The target is the Bkd operon transcriptional regulator from Pseudomonadota, or possibly one domain of it. Its binding site combines a strand that can pair with a binder strand and a neighbouring helical surface bearing hydrophobic and acidic side chains.

Target sequence: MSRETPKDLDRTDWRILDHLQKDGAATAAEVAERVGLSQSPCWRRIQRLEGMGVIRRRVALLDRKRLGLNVLIFSHVKLEAHSGDRLEEFRDAIRRIPEVQECFVLMGQVDFLLRIVAADIEAYEKLFFEKLSKLPGVREINSMIAVSAMKETTELPLPMP

Starting minibinder, 63 residues: GVTVEIVRNGDSVYAKATYITLSGFRLILQLPPRVSHPDYKKYMRAFLSFARRMKEEDRKERQ

Predicted complex (target, then binder):
């Protein structure tokens, strides 16, 4: 959580956000009932929160294992120490690989951490040799297979009274 | 070249395949061992197949 709370969000706004992050399909009427508003004011608050970009979008959360995406891989990627042109090429290449769900820049060196999903290790092998090993500027890829997830959540720790 | 090993570091034990190309690029794959996972033998078999693929790529490079 940032050290400063947005000054134009009140307690009711935070309660709306907390409910919607847990049930994004909730209607304005359902949210209103939960937070103690009538429907019209609640709808206007939700519209404002969306317009501000605090609510980015509302989507379904999928269970990857029930859908056959059984393997989660974390890959530490090191690039050659080089210009920003290499970084832009790398970023563009990563964006075109749907199996790569997240890519984080790590502090210090030109290091990235990738979160990758695949159907199985055989599928990851194909992805590795066909795409990851060919990423521009790569000096090293160190892939670690995650065999279980002890905690995965999309819920942010909101300031709730 | 390709190295395949069991790494023991205190209580941590894992399987590791390392492929260093002639140009010096490093490709590393790690599988945590000692996981009481019902499919662990399947994971290990796939890891070894992956390592065989690395050896094939190394051989092609060295021709």
């Amino acid at each position: 959580m940032s050290r400063e709370t947005p000054k134009d969000l009140d307690r009711t706004d935070w309660r709306i956000l907390d409910h919607l992050q847990k049930d994004g399909a909730a209607t304005a009427a359902e949210v209103a009932e939960r937070v103690g508003l009538s429907q019209s004011p609640c709808w206007r608050r939700i519209q404002r929160l969306e317009g501000m970009g605090v609510i980015r979008r509302r989507v379904a959360l999928l269970d990857r294992k029930r859908l056959g995406l059984n393997v989660l891989i974390f890959s530490h990627v090191k690039l050659e120490a080089h210009s920003g042109d290499r970084l832009e090429e790398f970023r563009d290449a990563i964006r075109r690989i749907p199996e790569v769900q997240e890519c984080f820049v790590l502090m210090g060196q030109v290091d990235f951490l990738l979160r990758i999903v695949a159907a199985d290790i055989e599928a990851y092998e194909k992805l590795f040799f066909e795409k990851l090993s060919k990423l521009p500027g790569v000096r090293e890829i160190n892939s670690m297979i995650a065999v279980s997830a002890m905690k995965e959540t999309t819920e942010l720790p909101l300031p709730m009274p | 070249g390709v190295t395949v090993e069991i790494v023991r570091n205190g209580d941590s034990v894992y399987a590791k395949a390392t492929y260093i190309t002639l140009s010096g690029f490093r490709l590393i794959l790690q599988l945590p061992p000692r996981v009481s996972h019902p499919d662990y033998k399947k994971y290990m078999r796939a890891f070894l197949s992956f390592a065989r693929r690395m050896k094939e790529e190394d051989r092609k490079e060295r021709q």

Every structure and binding effect described here is predicted by computation, and none is measured at the bench. In the starting model, the binder's third strand pairs with the target's strand from R139 to I145, while its first helix lies against target I121, Y124, E125, F128 and F129. Each variant is built on the current lead, initially this starting design, and compared with it.

Q: What does S to Y at position 49, in the binder's first helix, do?

A: The variant ranks lower. S49 only grazes target E125, and with tyrosine there is no reliable model of the complex. The ring may be too bulky here, but there are no new contacts to confirm that.

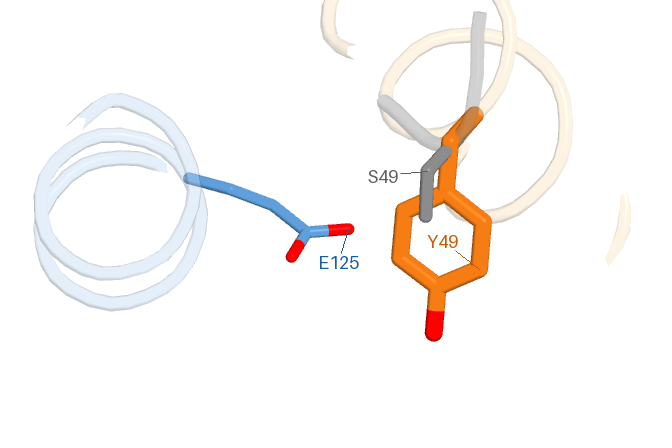
S to Y at position 49 near target E125, with the old side chain gray, the new one orange and target residues blue. Dashes in these pictures mark polar contacts in a single prediction; the text goes by what most predictions agree on, which may be fewer bonds.

Q: How does F to Y at position 25, on the binder's third strand, fare?

A: It ranks about the same and is not kept. F25 rests against target V138 and R139, whereas tyrosine meets only R139. The added hydroxyl brings no apparent benefit.

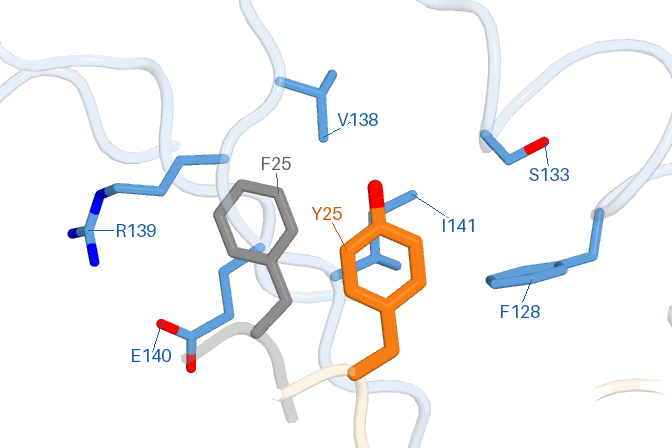
F to Y at position 25, with the old binder laid onto the new pose, near target V138 and R139.

Q: What about E to F at position 57, in the binder's helix?

A: This underperforms in silico. E57 lies against target F129, so an aromatic partner might seem suitable, yet the variant cannot be placed on the target with confidence. The contacts leave the cause open.

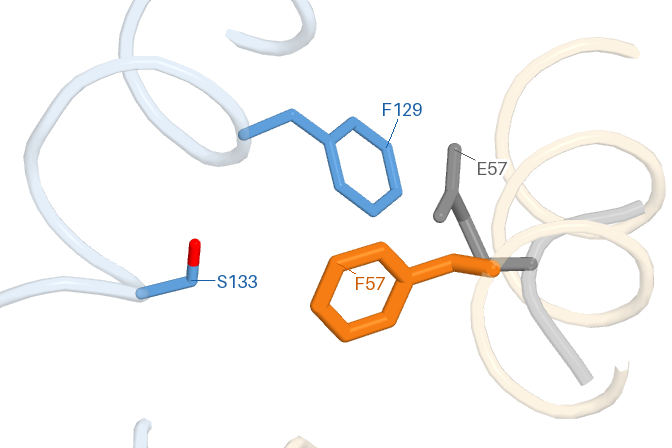
E to F at position 57, beside target F129 and S133.

Q: Back on the strand, what comes of F to K at position 25?

A: It ranks higher and becomes the current lead. The binder trades packing against target V138 and R139 for a hydrogen bond to the backbone of target S133. A flexible polar side chain seems to suit this spot better than a ring.

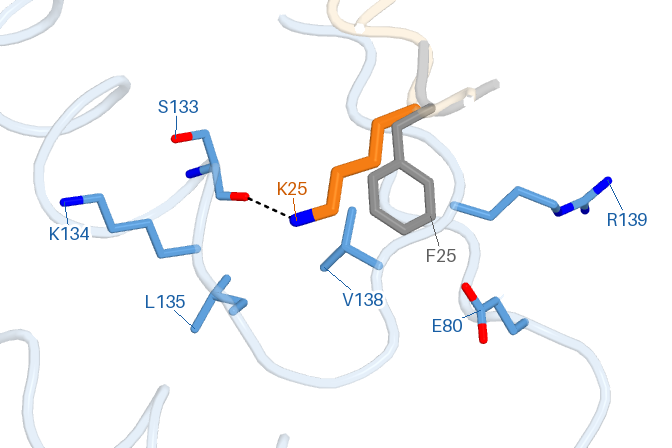
F to K at position 25, among target residues including S133, V138 and R139.

Q: Where does Q to L at position 30, on the same strand, land?

A: Far below the current lead. Q30 hydrogen-bonds to target N142, lies against M144 and pairs its backbone with S143 and I145. Leucine yields no trustworthy binding geometry, perhaps because it lacks the amide that helps hold the strands in register.

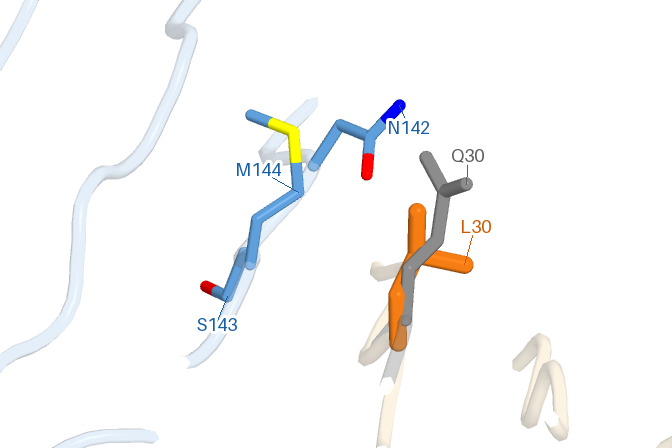
Q to L at position 30, facing target N142, S143 and M144.

Q: Suppose two mutations come together: L to W at position 27 and A to G at position 46?

A: The pair outperforms the current lead by a wide margin in silico, and both are carried forward. On the strand, L27 contacts target F128 and I141; tryptophan keeps these and adds S133, V138 and E140. In the helix, A46 rests on target I121, while glycine only brushes I121 and E122. Binder K25 also moves its hydrogen bond from the backbone of target S133 to that of V138. The broad indole plausibly fills the space between the target's helix and strand, but this variant alone cannot divide the credit.

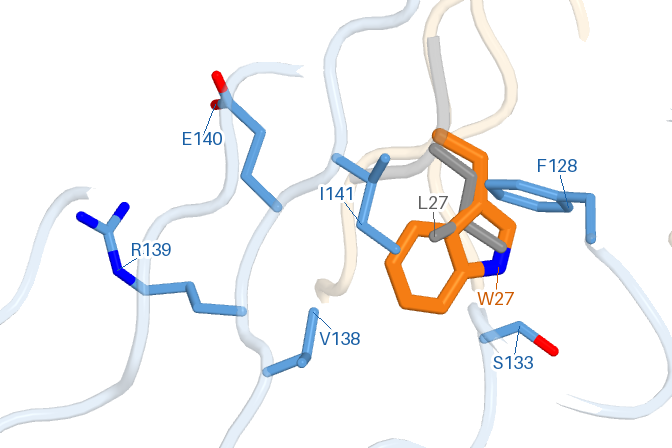
L to W at position 27, with target F128, S133 and V138 through I141.

Q: What follows from F to K at position 50, in the binder's helix?

A: The design ranks far lower. F50 nestles among target Y124, E125, F128 and F129, while lysine reaches only E125 and F129. The binder shifts, bringing its F47 against the target helix, and loses the K25 bond to target V138 and the contacts of H37 and Y43 with target V147. This largely aromatic patch apparently prefers a ring to a charge.

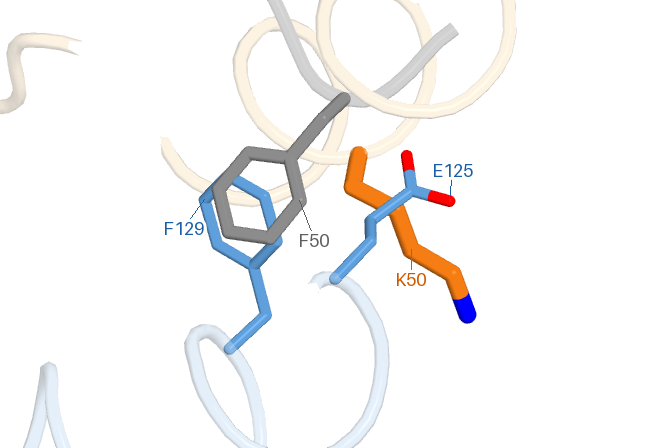
F to K at position 50, with the old binder laid onto the new pose, near target E125 and F129.

Q: How about R to L at position 34 together with Y to F at position 43?

A: The ranking hardly moves, and neither is kept. In a binder loop, L34 settles against target V147, which arginine only skims. In the helix, F43 retains tyrosine's contacts with target I145 and V147 but drops I121. The effects may cancel, or both may be small.

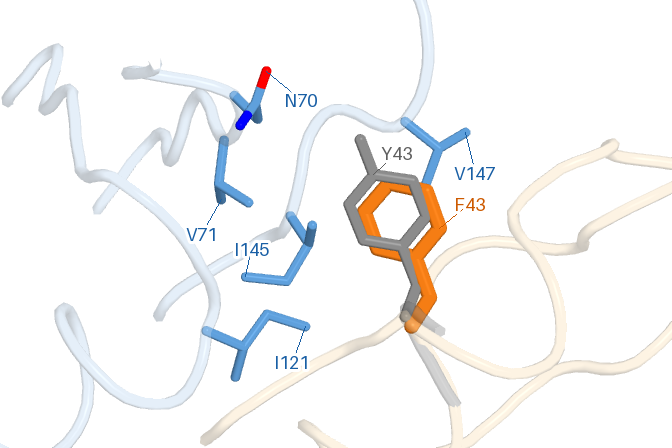
Y to F at position 43, near target I121, I145 and V147.

Q: What happens with W to L at position 27, leaving G46 in place?

A: It underperforms in silico. Leucine touches only target F128 and I141, giving up S133, V138 and E140, and binder K25 returns to the S133 backbone. Because this mutation stands alone, it shows that tryptophan contributes to the earlier pair's gain.

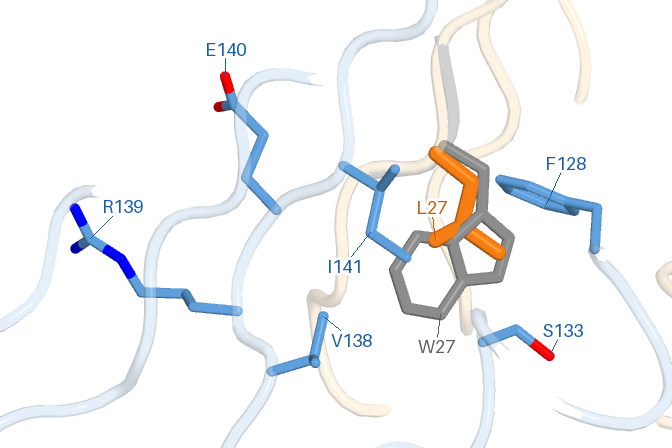
W to L at position 27, with target F128, S133 and V138 through I141.

Q: Within the helix, what is the effect of M to I at position 54 plus E to D at position 57?

A: Together they rank much lower. I54 sits against target F129, which methionine scarcely reaches, and D57 keeps glutamate's contact with that ring. Elsewhere, binder K25 loses its bond to the target V138 backbone. These modest changes do not readily explain so large a drop, and neither mutation can be singled out.

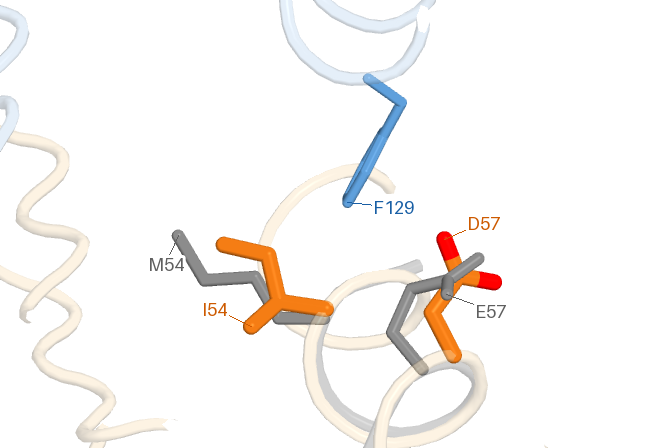
M to I at position 54 and E to D at position 57, beside target F129.

Q: How does L to R at position 29, in the pairing strand, compare?

A: It underperforms heavily in silico. L29 contacts target S143 and I145, but arginine keeps only S143. Binder Q30 gains packing against target N142 yet loses its backbone bond to I145, and the salt bridge from binder R53 to target E125 disappears. A long charged side chain beside hydrophobic I145 probably unsettles the pairing.

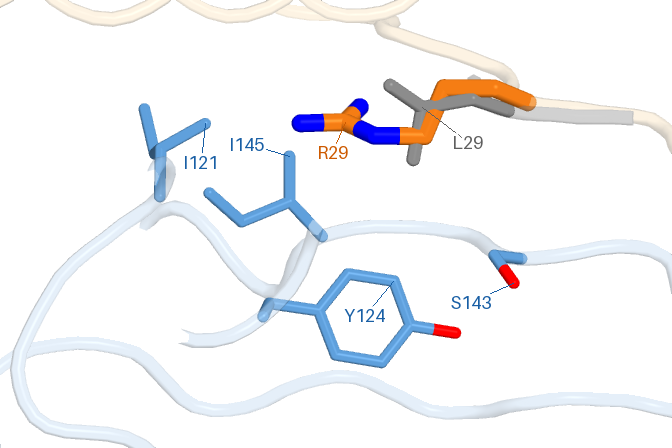
L to R at position 29, among target I121, Y124, S143 and I145.

Q: And K to Q at position 25?

A: The two rank about level, so lysine stays. Glutamine makes the same kind of hydrogen bond to the backbone of target V138. This suggests that a flexible donor matters more here than a positive charge.

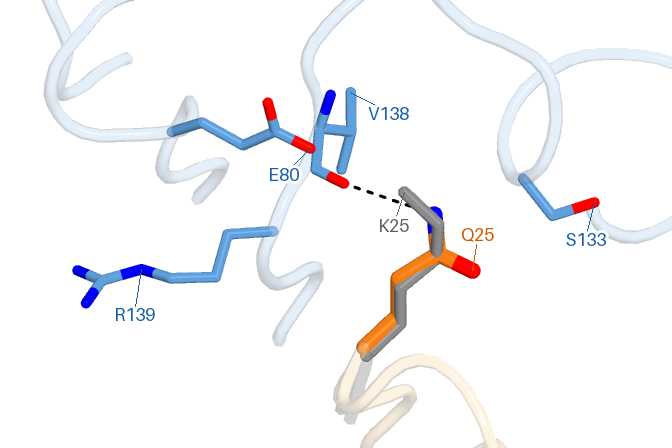
K to Q at position 25, near target E80, S133, V138 and R139.

Q: Where does W to M at position 27 leave the design?

A: Lower in the ranking. Methionine holds target F128 and S133 but lets go of V138, E140 and I141, and binder K25 switches to the S133 backbone. As with leucine, being hydrophobic seems insufficient to replace tryptophan's breadth.

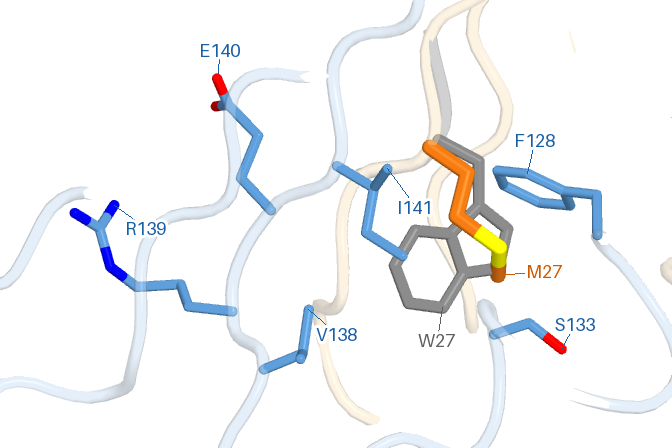
W to M at position 27, with target F128, S133 and V138 through I141.

Q: What does P to Y at position 32, in the loop after the binder's strand, bring?

A: It outperforms the current lead in silico and takes its place. Proline lightly touches target I145 and V147, tyrosine only grazes V147, and binder I28 loses its packing against target E140. The contacts do not account for the gain.

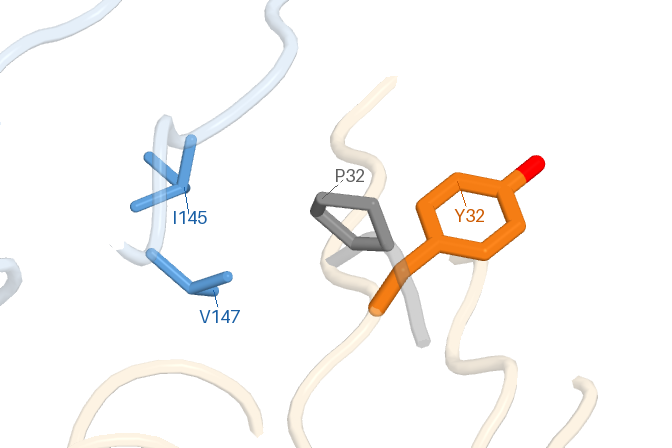
P to Y at position 32, beside target I145 and V147.

Q: How does a charge reversal in the helix, R to E at position 45, turn out?

A: The rank is essentially unchanged, and arginine is retained. R45 makes only glancing contact with target E122, and glutamate finds no lasting partner on the target. The position appears peripheral.

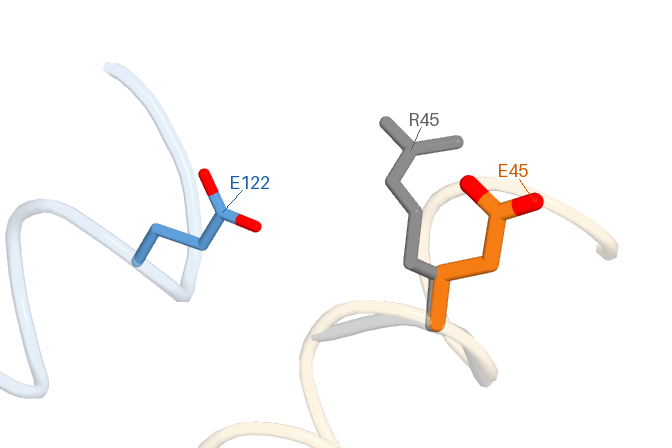
R to E at position 45, near target E122.

Q: What about M to R at position 54, further along that helix?

A: This variant ranks far lower. Where methionine just brushes target F129, arginine forms a salt bridge with target E125, and binder L29 gains contact with target S143. However, binder S49 loses its hydrogen bond to E125, and binder F50 comes away from target Y124 and F129. The new ion pair seems to cost more in packing than it returns.

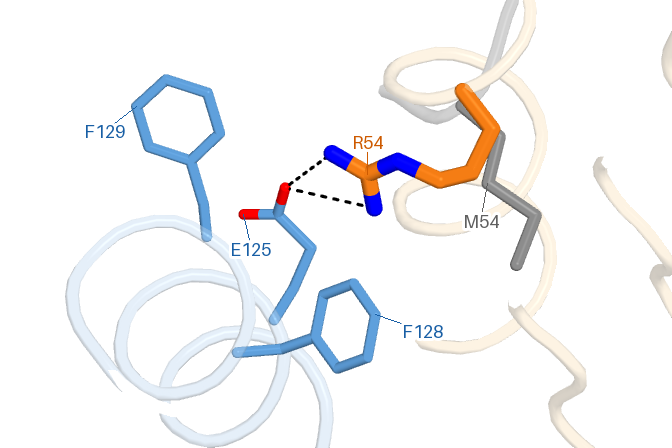
M to R at position 54, with target E125, F128 and F129.

The best design overall carries F to K at position 25, L to W at position 27, P to Y at position 32 and A to G at position 46. It ranks far higher than the start, and its interface is predicted with confidence.

Final sequence: GVTVEIVRNGDSVYAKATYITLSGKRWILQLYPRVSHPDYKKYMRGFLSFARRMKEEDRKERQ

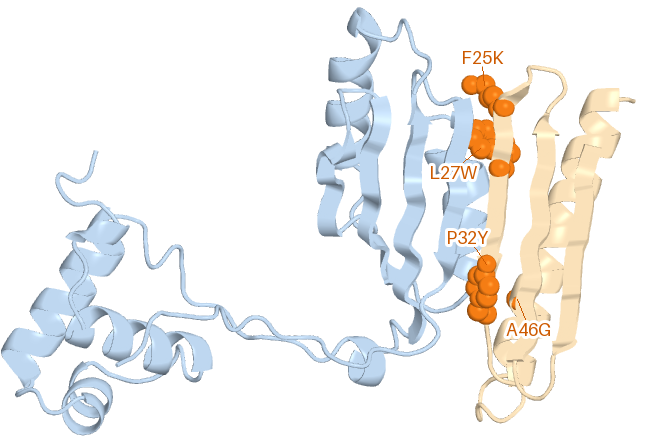
The whole final complex, with the target pale blue, the binder pale orange and side chains that differ from the start as orange spheres.

For this target, the predictions favor a binder strand whose positions 26, 28 and 30 pair through the backbone with target R139, I141, S143 and I145. Along that strand, they favor a flexible hydrogen-bond donor at 25, tryptophan over leucine or methionine at 27, leucine at 29 against target I145, and glutamine at 30 to bond with target N142. Binder R26 adds a modelled salt bridge to target E140, though no variant tests it. Tyrosine is preferred to proline at 32, for reasons that remain unclear.

On the binder's helix, the predictions favor phenylalanine at 50 against the target's aromatic patch, with small, polar S49 bonding to target E125, R53 bridging to the same residue, and E57 lying against target F129. G46 is carried along without a direct comparison of its own. They argue against positive charge at 29, 50 or 54, aromatic rings at 49 or 57, leucine at 30, and the combination of I54 with D57. Above all, they favor keeping the strand pairing and aromatic packing intact, even when a new salt bridge is on offer.